User: The target is the HicB-like antitoxin of toxin-antitoxin system domain-containing protein from the Patescibacteria group.

Target sequence: MELNLSYSLPVTIFKEGDAFVAYSPALDLSTAGLSEQDAKRMFEEATQLFFEELAEMGTTESVLTDLGWEKEAGVFQPPMVVQQSMMQVRV

Starting nanobody, numbered sequentially: QVQLVESGGGLVQAGGSLRLSCAASGFTSRIIFEWWYRQAPGKEREWVAAISGRKGNTWYADSVKGRFTISRDNAKNTVYLQMNSLKPEDTAVYYCNVDSIDGYGLQYDYWGQGTQVTVSA

A model of the two together, with the target as the first chain:
């Protein structure tokens, strides 16, 4: 198996109107819920389905490589999070 | 061709019940979540209920908890919304929505055309 049983992934939760959207750049995957906790729980389930679909289609390696994952000792590891910050930008 | 077809709407008196159906066809991707939304005249579309594509976990808006139940029949590829103890404020067009993901990791969002529910006092 080229995957661990679990991963710790970066997830950002945005408020969009009355909804909360959970997004991870490690998977390029998002979900929404009416609460922060619902968005988190739904994101966890969506992640399981994401990997299940990739496994069924035989595309795990190519998709994860495109997302920046790398093999370490034969097992895929997510991209390393170096920094998270709020940046002031002018428009 | 992906299609979502809602049915089961109608006119009902307050306190009554209706069961909405959303029949899905033509999917080539894995369904993650199935949702019901509603939109009342002059109001923004609001989230009502969701069911997960794998485990059958469910989520509800506070305004419908205890009155509405979302469920799925996988053999028929159909999602239901059982609406009990209906109130005039439940009057809206109800929409089915499907969130899915394909073998390339791409996420897709599909909507039905809606079914009208009218609850009279």
């Amino acid at each position: 198996m080229e995957l661990n049983l679990s991963y710790s992934l970066p997830v950002t939760i945005f408020k969009e109107g009355d909804a909360f959207v959970a997004y991870s750049p490690a998977l390029d995957l998002s979900t929404a819920g009416l609460s922060e906790q619902d968005a988190k729980r739904m994101f966890e389930e969506a992640t399981q389905l994401f990997f299940e679909e990739l496994a069924e289609m035989g595309t795990t390696e190519s998709v994860l490589t495109d997302l920046g994952w790398e093999k370490e000792a034969g097992v895929f590891q997510p991209p390393m999070v170096v920094q998270q910050s709020m940046m002031q930008v002018r428009v | 061709q992906v299609q979502l077809v809602e049915s089961g709407g109608g006119l009902v008196q307050a306190g009554g019940s209706l069961r909405l159906s959303c029949a899905a066809s033509g999917f080539t991707s894995r369904i993650i979540f199935e949702w019901w939304y509603r939109q009342a005249p002059g109001k923004e579309r609001e989230w009502v209920a969701a069911i997960s594509g794998r485990k059958g976990n469910t989520w509800y808006a506070d305004s419908v908890k205890g009155r509405f139940t979302i469920s799925r029949d996988n053999a028929k590829n159909t999602v239901y919304l059982q609406m009990n103890s209906l109130k005039p404020e439940d009057t809206a067009v109800y929409y089915c929505n499907v969130d899915s993901i394909d073998g390339y990791g791409l996420q897709y969002d599909y909507w039905g055309q809606g079914t009208q529910v009218t609850v009279s006092a």

Advisor: Every structure and outcome here comes from a computational prediction, not from an experiment.

User: The first mutant is G103→R, in the binder's CDR3, where the glycine backbone hydrogen-bonds to target T59. What happens?

Advisor: Predicted binding is weaker. Arginine keeps the hydrogen bond and meets target M57, but binder W35 loses target A32, while binder W47 gains target G33 and M42. The long side chain may nudge the binder out of position.

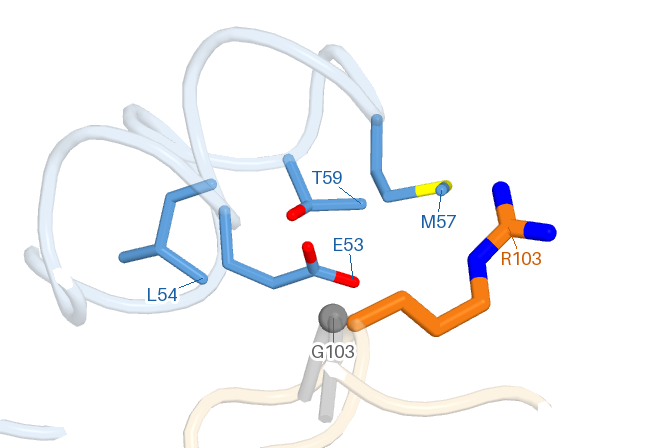
G103→R near target M57 and T59, with the old side chain gray, the new one orange and target residues blue. Here and below, any dashes link polar atoms that lie close in one sampled model; some don't hold up in repeat predictions, and the text doesn't count them.

User: What about R30→E in CDR1? The arginine lies against target L49, E52 and E53, with salt bridges to E53 and E56.

Advisor: The score is about level, so the baseline stays. Glutamate still touches L49 and E53, but trades the salt bridges for a like charge beside E53. New contacts from binder I101 to target L49 and binder Y104 to target T59 may compensate.

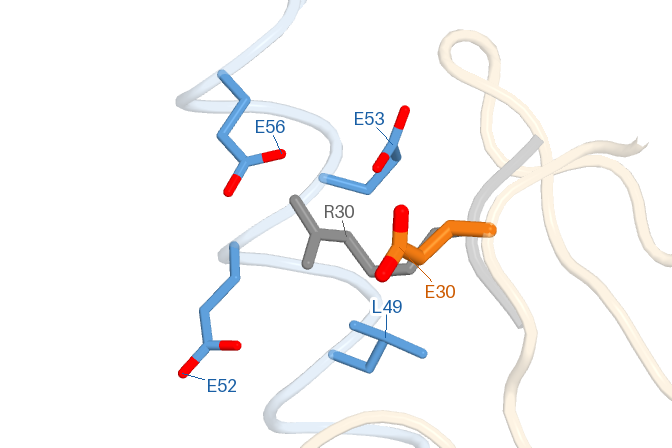
R30→E with target L49, E52, E53 and E56.

User: And G105→F? This CDR3 glycine only grazes target F50, L54 and V63.

Advisor: That is a large predicted loss. The complex cannot be modelled with confidence, so any reason is tentative: the loop may need glycine's small size or backbone freedom.

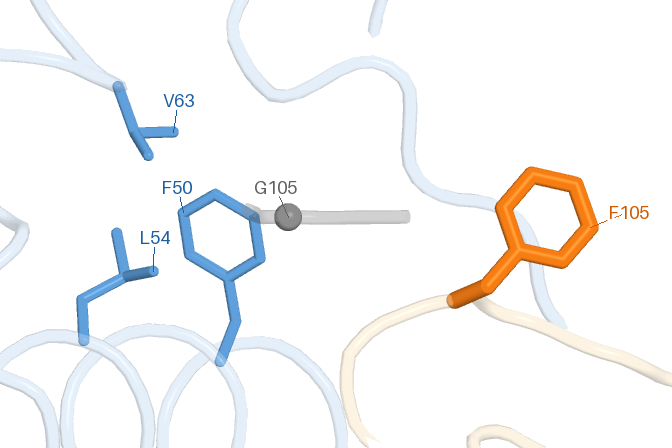
G105→F overlaid on the earlier pose, near target F50, L54 and V63.

User: Next is S52→R + G105→D. The CDR2 serine touches and hydrogen-bonds to target E45, and G105 has those same faint contacts.

Advisor: This mutant is expected to be a much weaker binder, again with no reliable structure. The changes cannot be separated, though replacing G105 is common to both large losses.

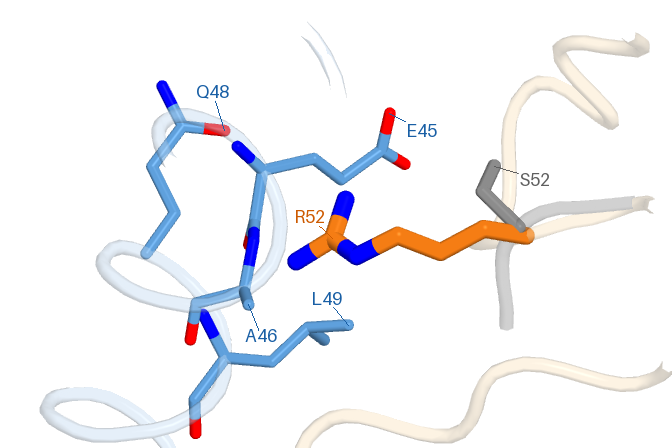
S52→R overlaid on the earlier pose, near target E45, A46, Q48 and L49.

User: How does S52→D + Y104→S fare? S52 bonds to target E45, while Y104 in CDR3 just brushes target V63.

Advisor: Predicted binding is essentially unchanged, and neither change is kept. Aspartate puts a like charge against E45, binder N57 loses its bond to that residue, and S104 still brushes V63. New contacts from binder W47 to target A32 and G33 may offset the cost.

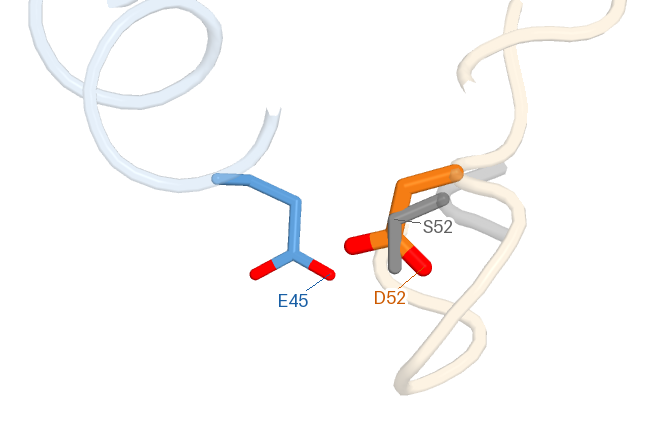
S52→D beside target E45.

User: What does D109→N do? This CDR3 aspartate has no lasting contact with the target.

Advisor: It makes no real difference to the score. Asparagine also stays clear of the target, so the charge here seems unimportant.

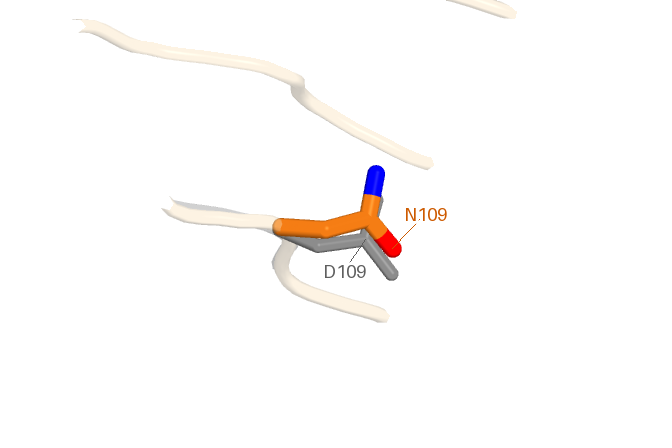
D109→N, with no target residue near enough to draw.

User: Then K55→G, in CDR2. The lysine rests on target E45, bonds to it through the backbone, and also hydrogen-bonds to target Q48.

Advisor: This is a predicted gain, and it becomes the baseline. The contacts don't explain it: glycine makes no stable ones, and binder R54 stops packing against target E52. Perhaps glycine lets the loop turn with less strain.

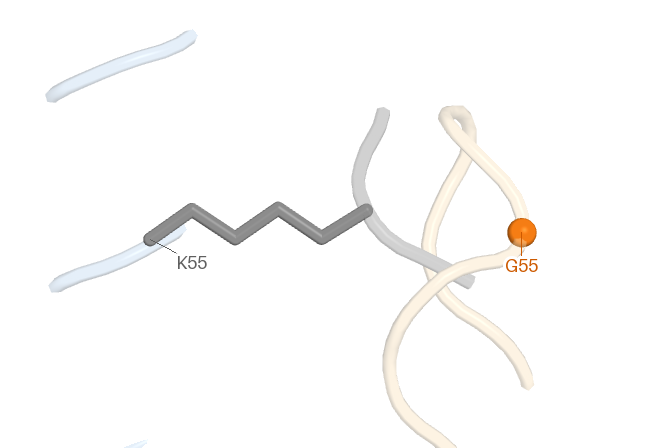
K55→G, with the old binder overlaid on the new pose and no target residue near enough to draw.

User: What about G103→S, at the glycine whose backbone bonds to target T59?

Advisor: The prediction holds steady, so glycine stays. Serine preserves the bond and touches target M57, apparently small enough to fit.

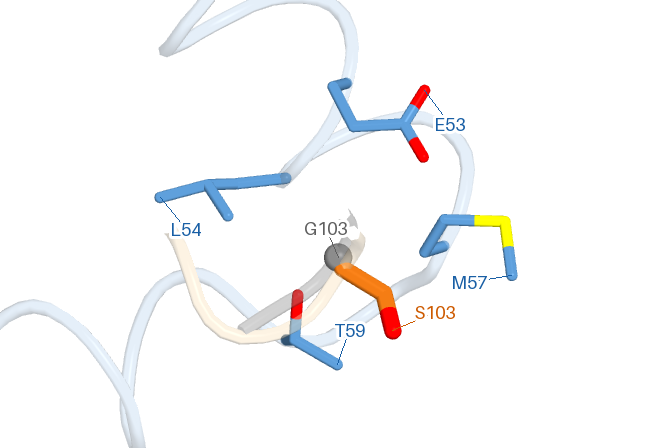
G103→S near target M57 and T59.

User: And Q107→Y in CDR3? The glutamine lies against target L29 and hydrogen-bonds to the backbone of target S30.

Advisor: It is predicted to bind far more weakly. Tyrosine keeps L29 but loses the hydrogen bond. Binder F33 also loses target T31, while binder W59 picks up target R41. A bulky ring probably suits this strand less well than an amide that can pair with its backbone.

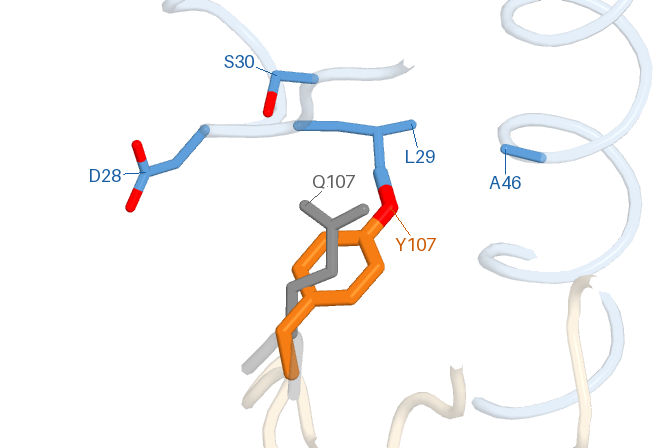
Q107→Y with target D28, L29, S30 and A46.

User: How does Q107→N compare, starting from the same contacts with target L29 and S30?

Advisor: It is inferior to the baseline by the score. Asparagine bonds to S30 but, one carbon shorter, no longer packs against L29. Glutamine seems to supply both the amide and the reach.

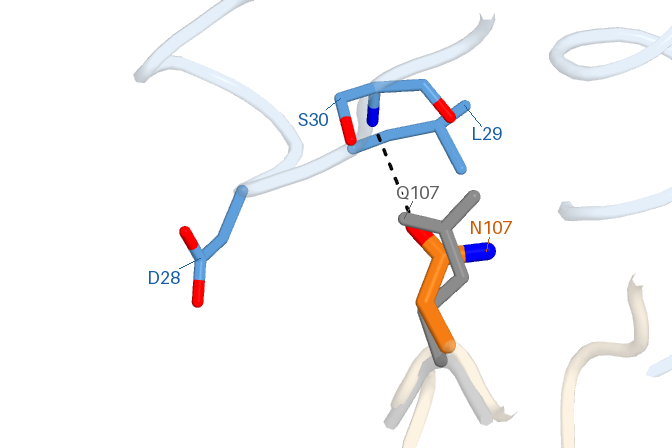
Q107→N beside target D28, L29 and S30.

User: Next is G103→A, again at the backbone bond to target T59.

Advisor: The outcome is neutral, and the baseline stands. Like serine, alanine retains the bond and adds a contact with target M57, for no predicted benefit.

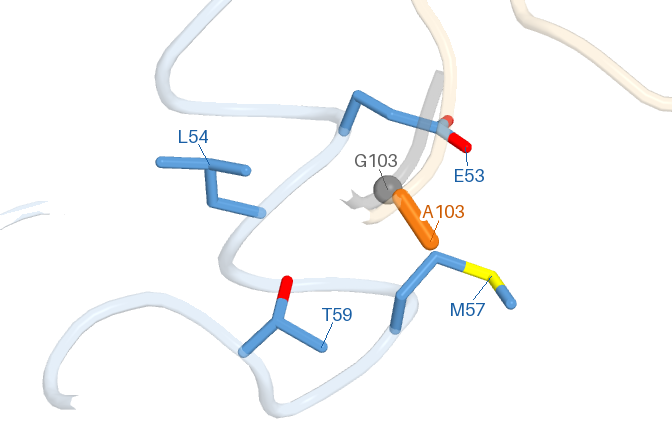
G103→A near target M57 and T59.

User: What about D102→N? This CDR3 aspartate only skims target E53 and L54.

Advisor: Predicted binding hardly moves. Asparagine skims the same residues, probably too lightly for removing a negative charge near E53 to matter.

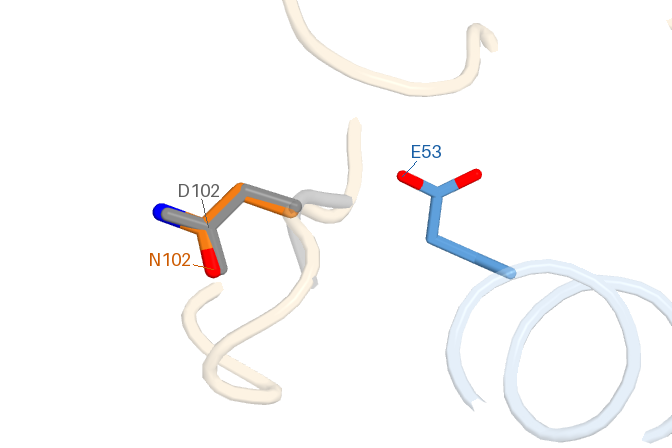
D102→N near target E53.

User: And G103→F, replacing the glycine that bonds to target T59?

Advisor: That gives a predicted loss. Phenylalanine keeps the bond and touches target M57, as arginine, serine and alanine do, so the contacts don't distinguish them. Size is the likely factor, since only the two large side chains cost anything.

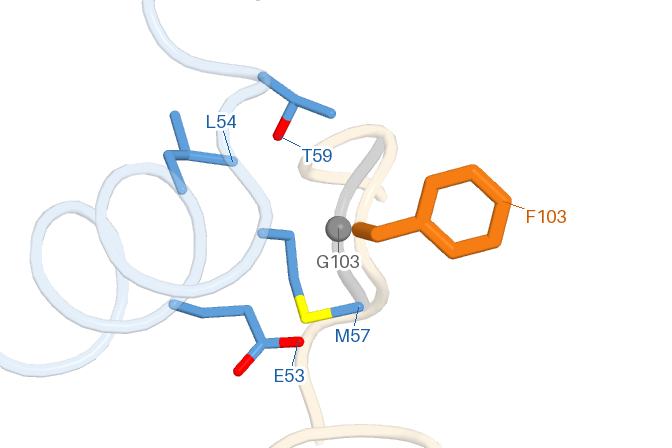
G103→F with target E53, L54, M57 and T59.

User: What happens with W59→Q in CDR2? The tryptophan sits against target D38 and M42.

Advisor: The mutant is expected to be a stronger binder and is the new baseline. Glutamine keeps D38, gives up M42 and hydrogen-bonds to the backbone of target L34. Binder F33 loses target A46, and binder W35 loses M42. A slimmer side chain that reaches the L34 loop seems to outweigh that lost packing.

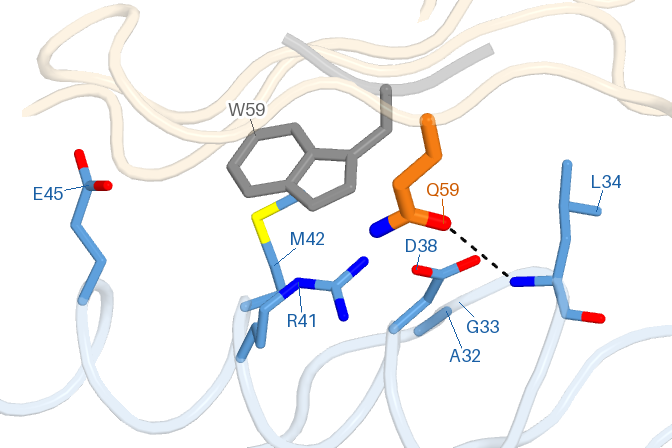
W59→Q with target L34, D38 and M42.

User: Then R54→K. This CDR2 arginine contacts target E45 and L49, bonds to E45 through its backbone, hydrogen-bonds to Q48 and forms a salt bridge with E52.

Advisor: The two score about the same, so arginine remains. Lysine keeps everything except the Q48 bond, suggesting that a long, positive side chain is enough.

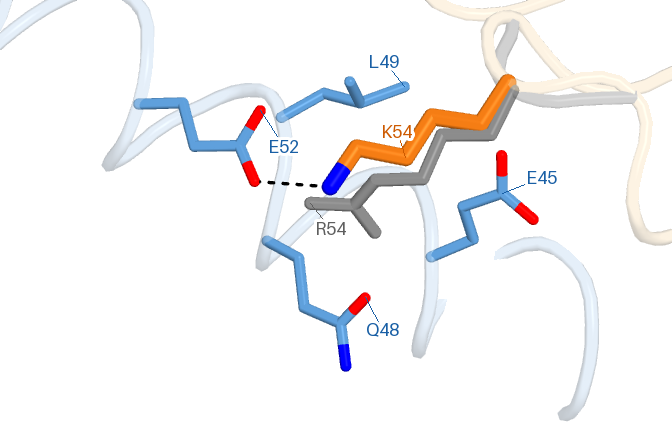
R54→K among target E45, Q48, L49 and E52.

User: How about N57→R + Q59→W? In CDR2, N57 hydrogen-bonds to target E45, while Q59 touches target D38 and bonds to the L34 backbone.

Advisor: Predicted binding is weaker. Arginine forms a salt bridge with E45 but sits near the positive target R41. Tryptophan regains target M42 and loses the L34 bond. Undoing the earlier gain at 59 could account for the loss, leaving arginine's own effect unclear.

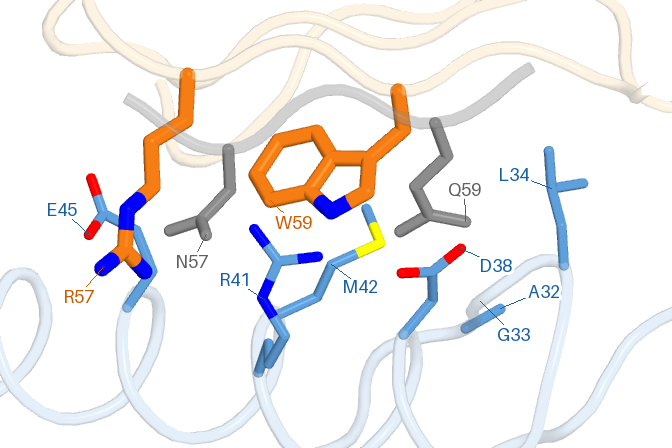
N57→R + Q59→W near target L34, D38, R41, M42 and E45.

User: And I32→L + W35→I in CDR1? I32 nestles against target A46 and L49, and W35 against target A32, G33 and L34.

Advisor: This pair is superior by the score and is carried forward. Leucine keeps both contacts, I35 has no persistent ones, and binder G53 gains a backbone hydrogen bond to target E45. The binder may settle better with leucine's shape or without the tryptophan, but neither change can be credited alone.

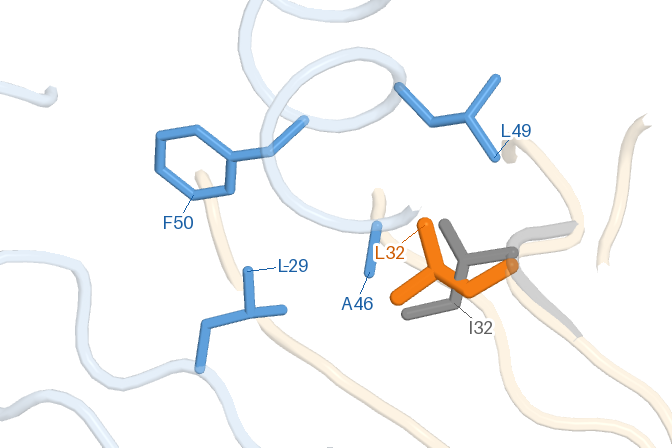
I32→L with target L29, A46, L49 and F50.

User: What about Q59→M, at the glutamine that touches target D38 and bonds to the L34 backbone?

Advisor: Predicted binding is comparable, so glutamine stays. Methionine lacks the hydrogen bond but lies against target G33, L34, D38 and M42. A flexible, unbranched side chain reaching the L34 loop may matter more than the bond itself.

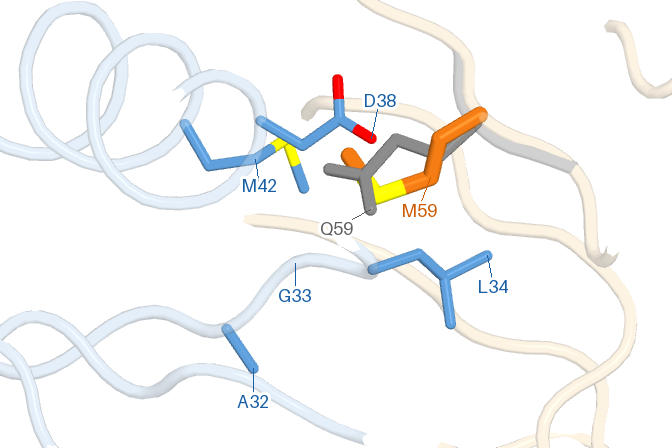
Q59→M with target G33, L34, D38 and M42.

User: Which design is best overall?

Advisor: The one carrying I32→L + W35→I + K55→G + W59→Q. It is predicted to bind far more tightly than the start, with a confidently modelled interface.

Final sequence: QVQLVESGGGLVQAGGSLRLSCAASGFTSRILFEIWYRQAPGKEREWVAAISGRGGNTQYADSVKGRFTISRDNAKNTVYLQMNSLKPEDTAVYYCNVDSIDGYGLQYDYWGQGTQVTVSA

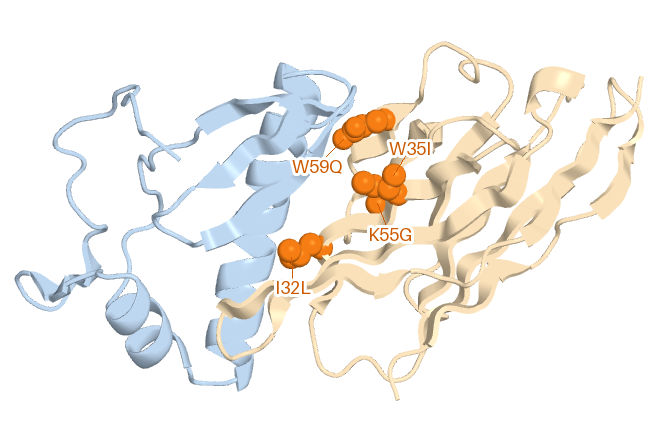
The final complex, with the target pale blue, the binder pale orange and the changed side chains as orange spheres.

User: What does this target want from a binder?

Advisor: The predictions favor hydrophobic contacts along its helix and neighboring strands: binder L32 against target A46 and L49, F33 against T31 and M42, I101 against F50 and E53, and framework W47 against A19 and A32 through L34.

Polar contacts complete the modelled interface. Target E45 takes hydrogen bonds from binder S52, N57 and the backbones of G53 and R54. Arginine or lysine at binder 54 pairs with target E52, while the salt bridges of binder R30 appear replaceable. Binder Q107 is the most demanding polar position tested, apparently needing both its bond to the target S30 backbone and its packing against L29.

Elsewhere in the binder, the predictions favor modest size: glycine at 55, glutamine or methionine at 59, glycine, alanine or serine at 103, and L32 together with I35. They argue against replacing G105 or Q107, putting a large side chain at 103, or keeping tryptophan at 59.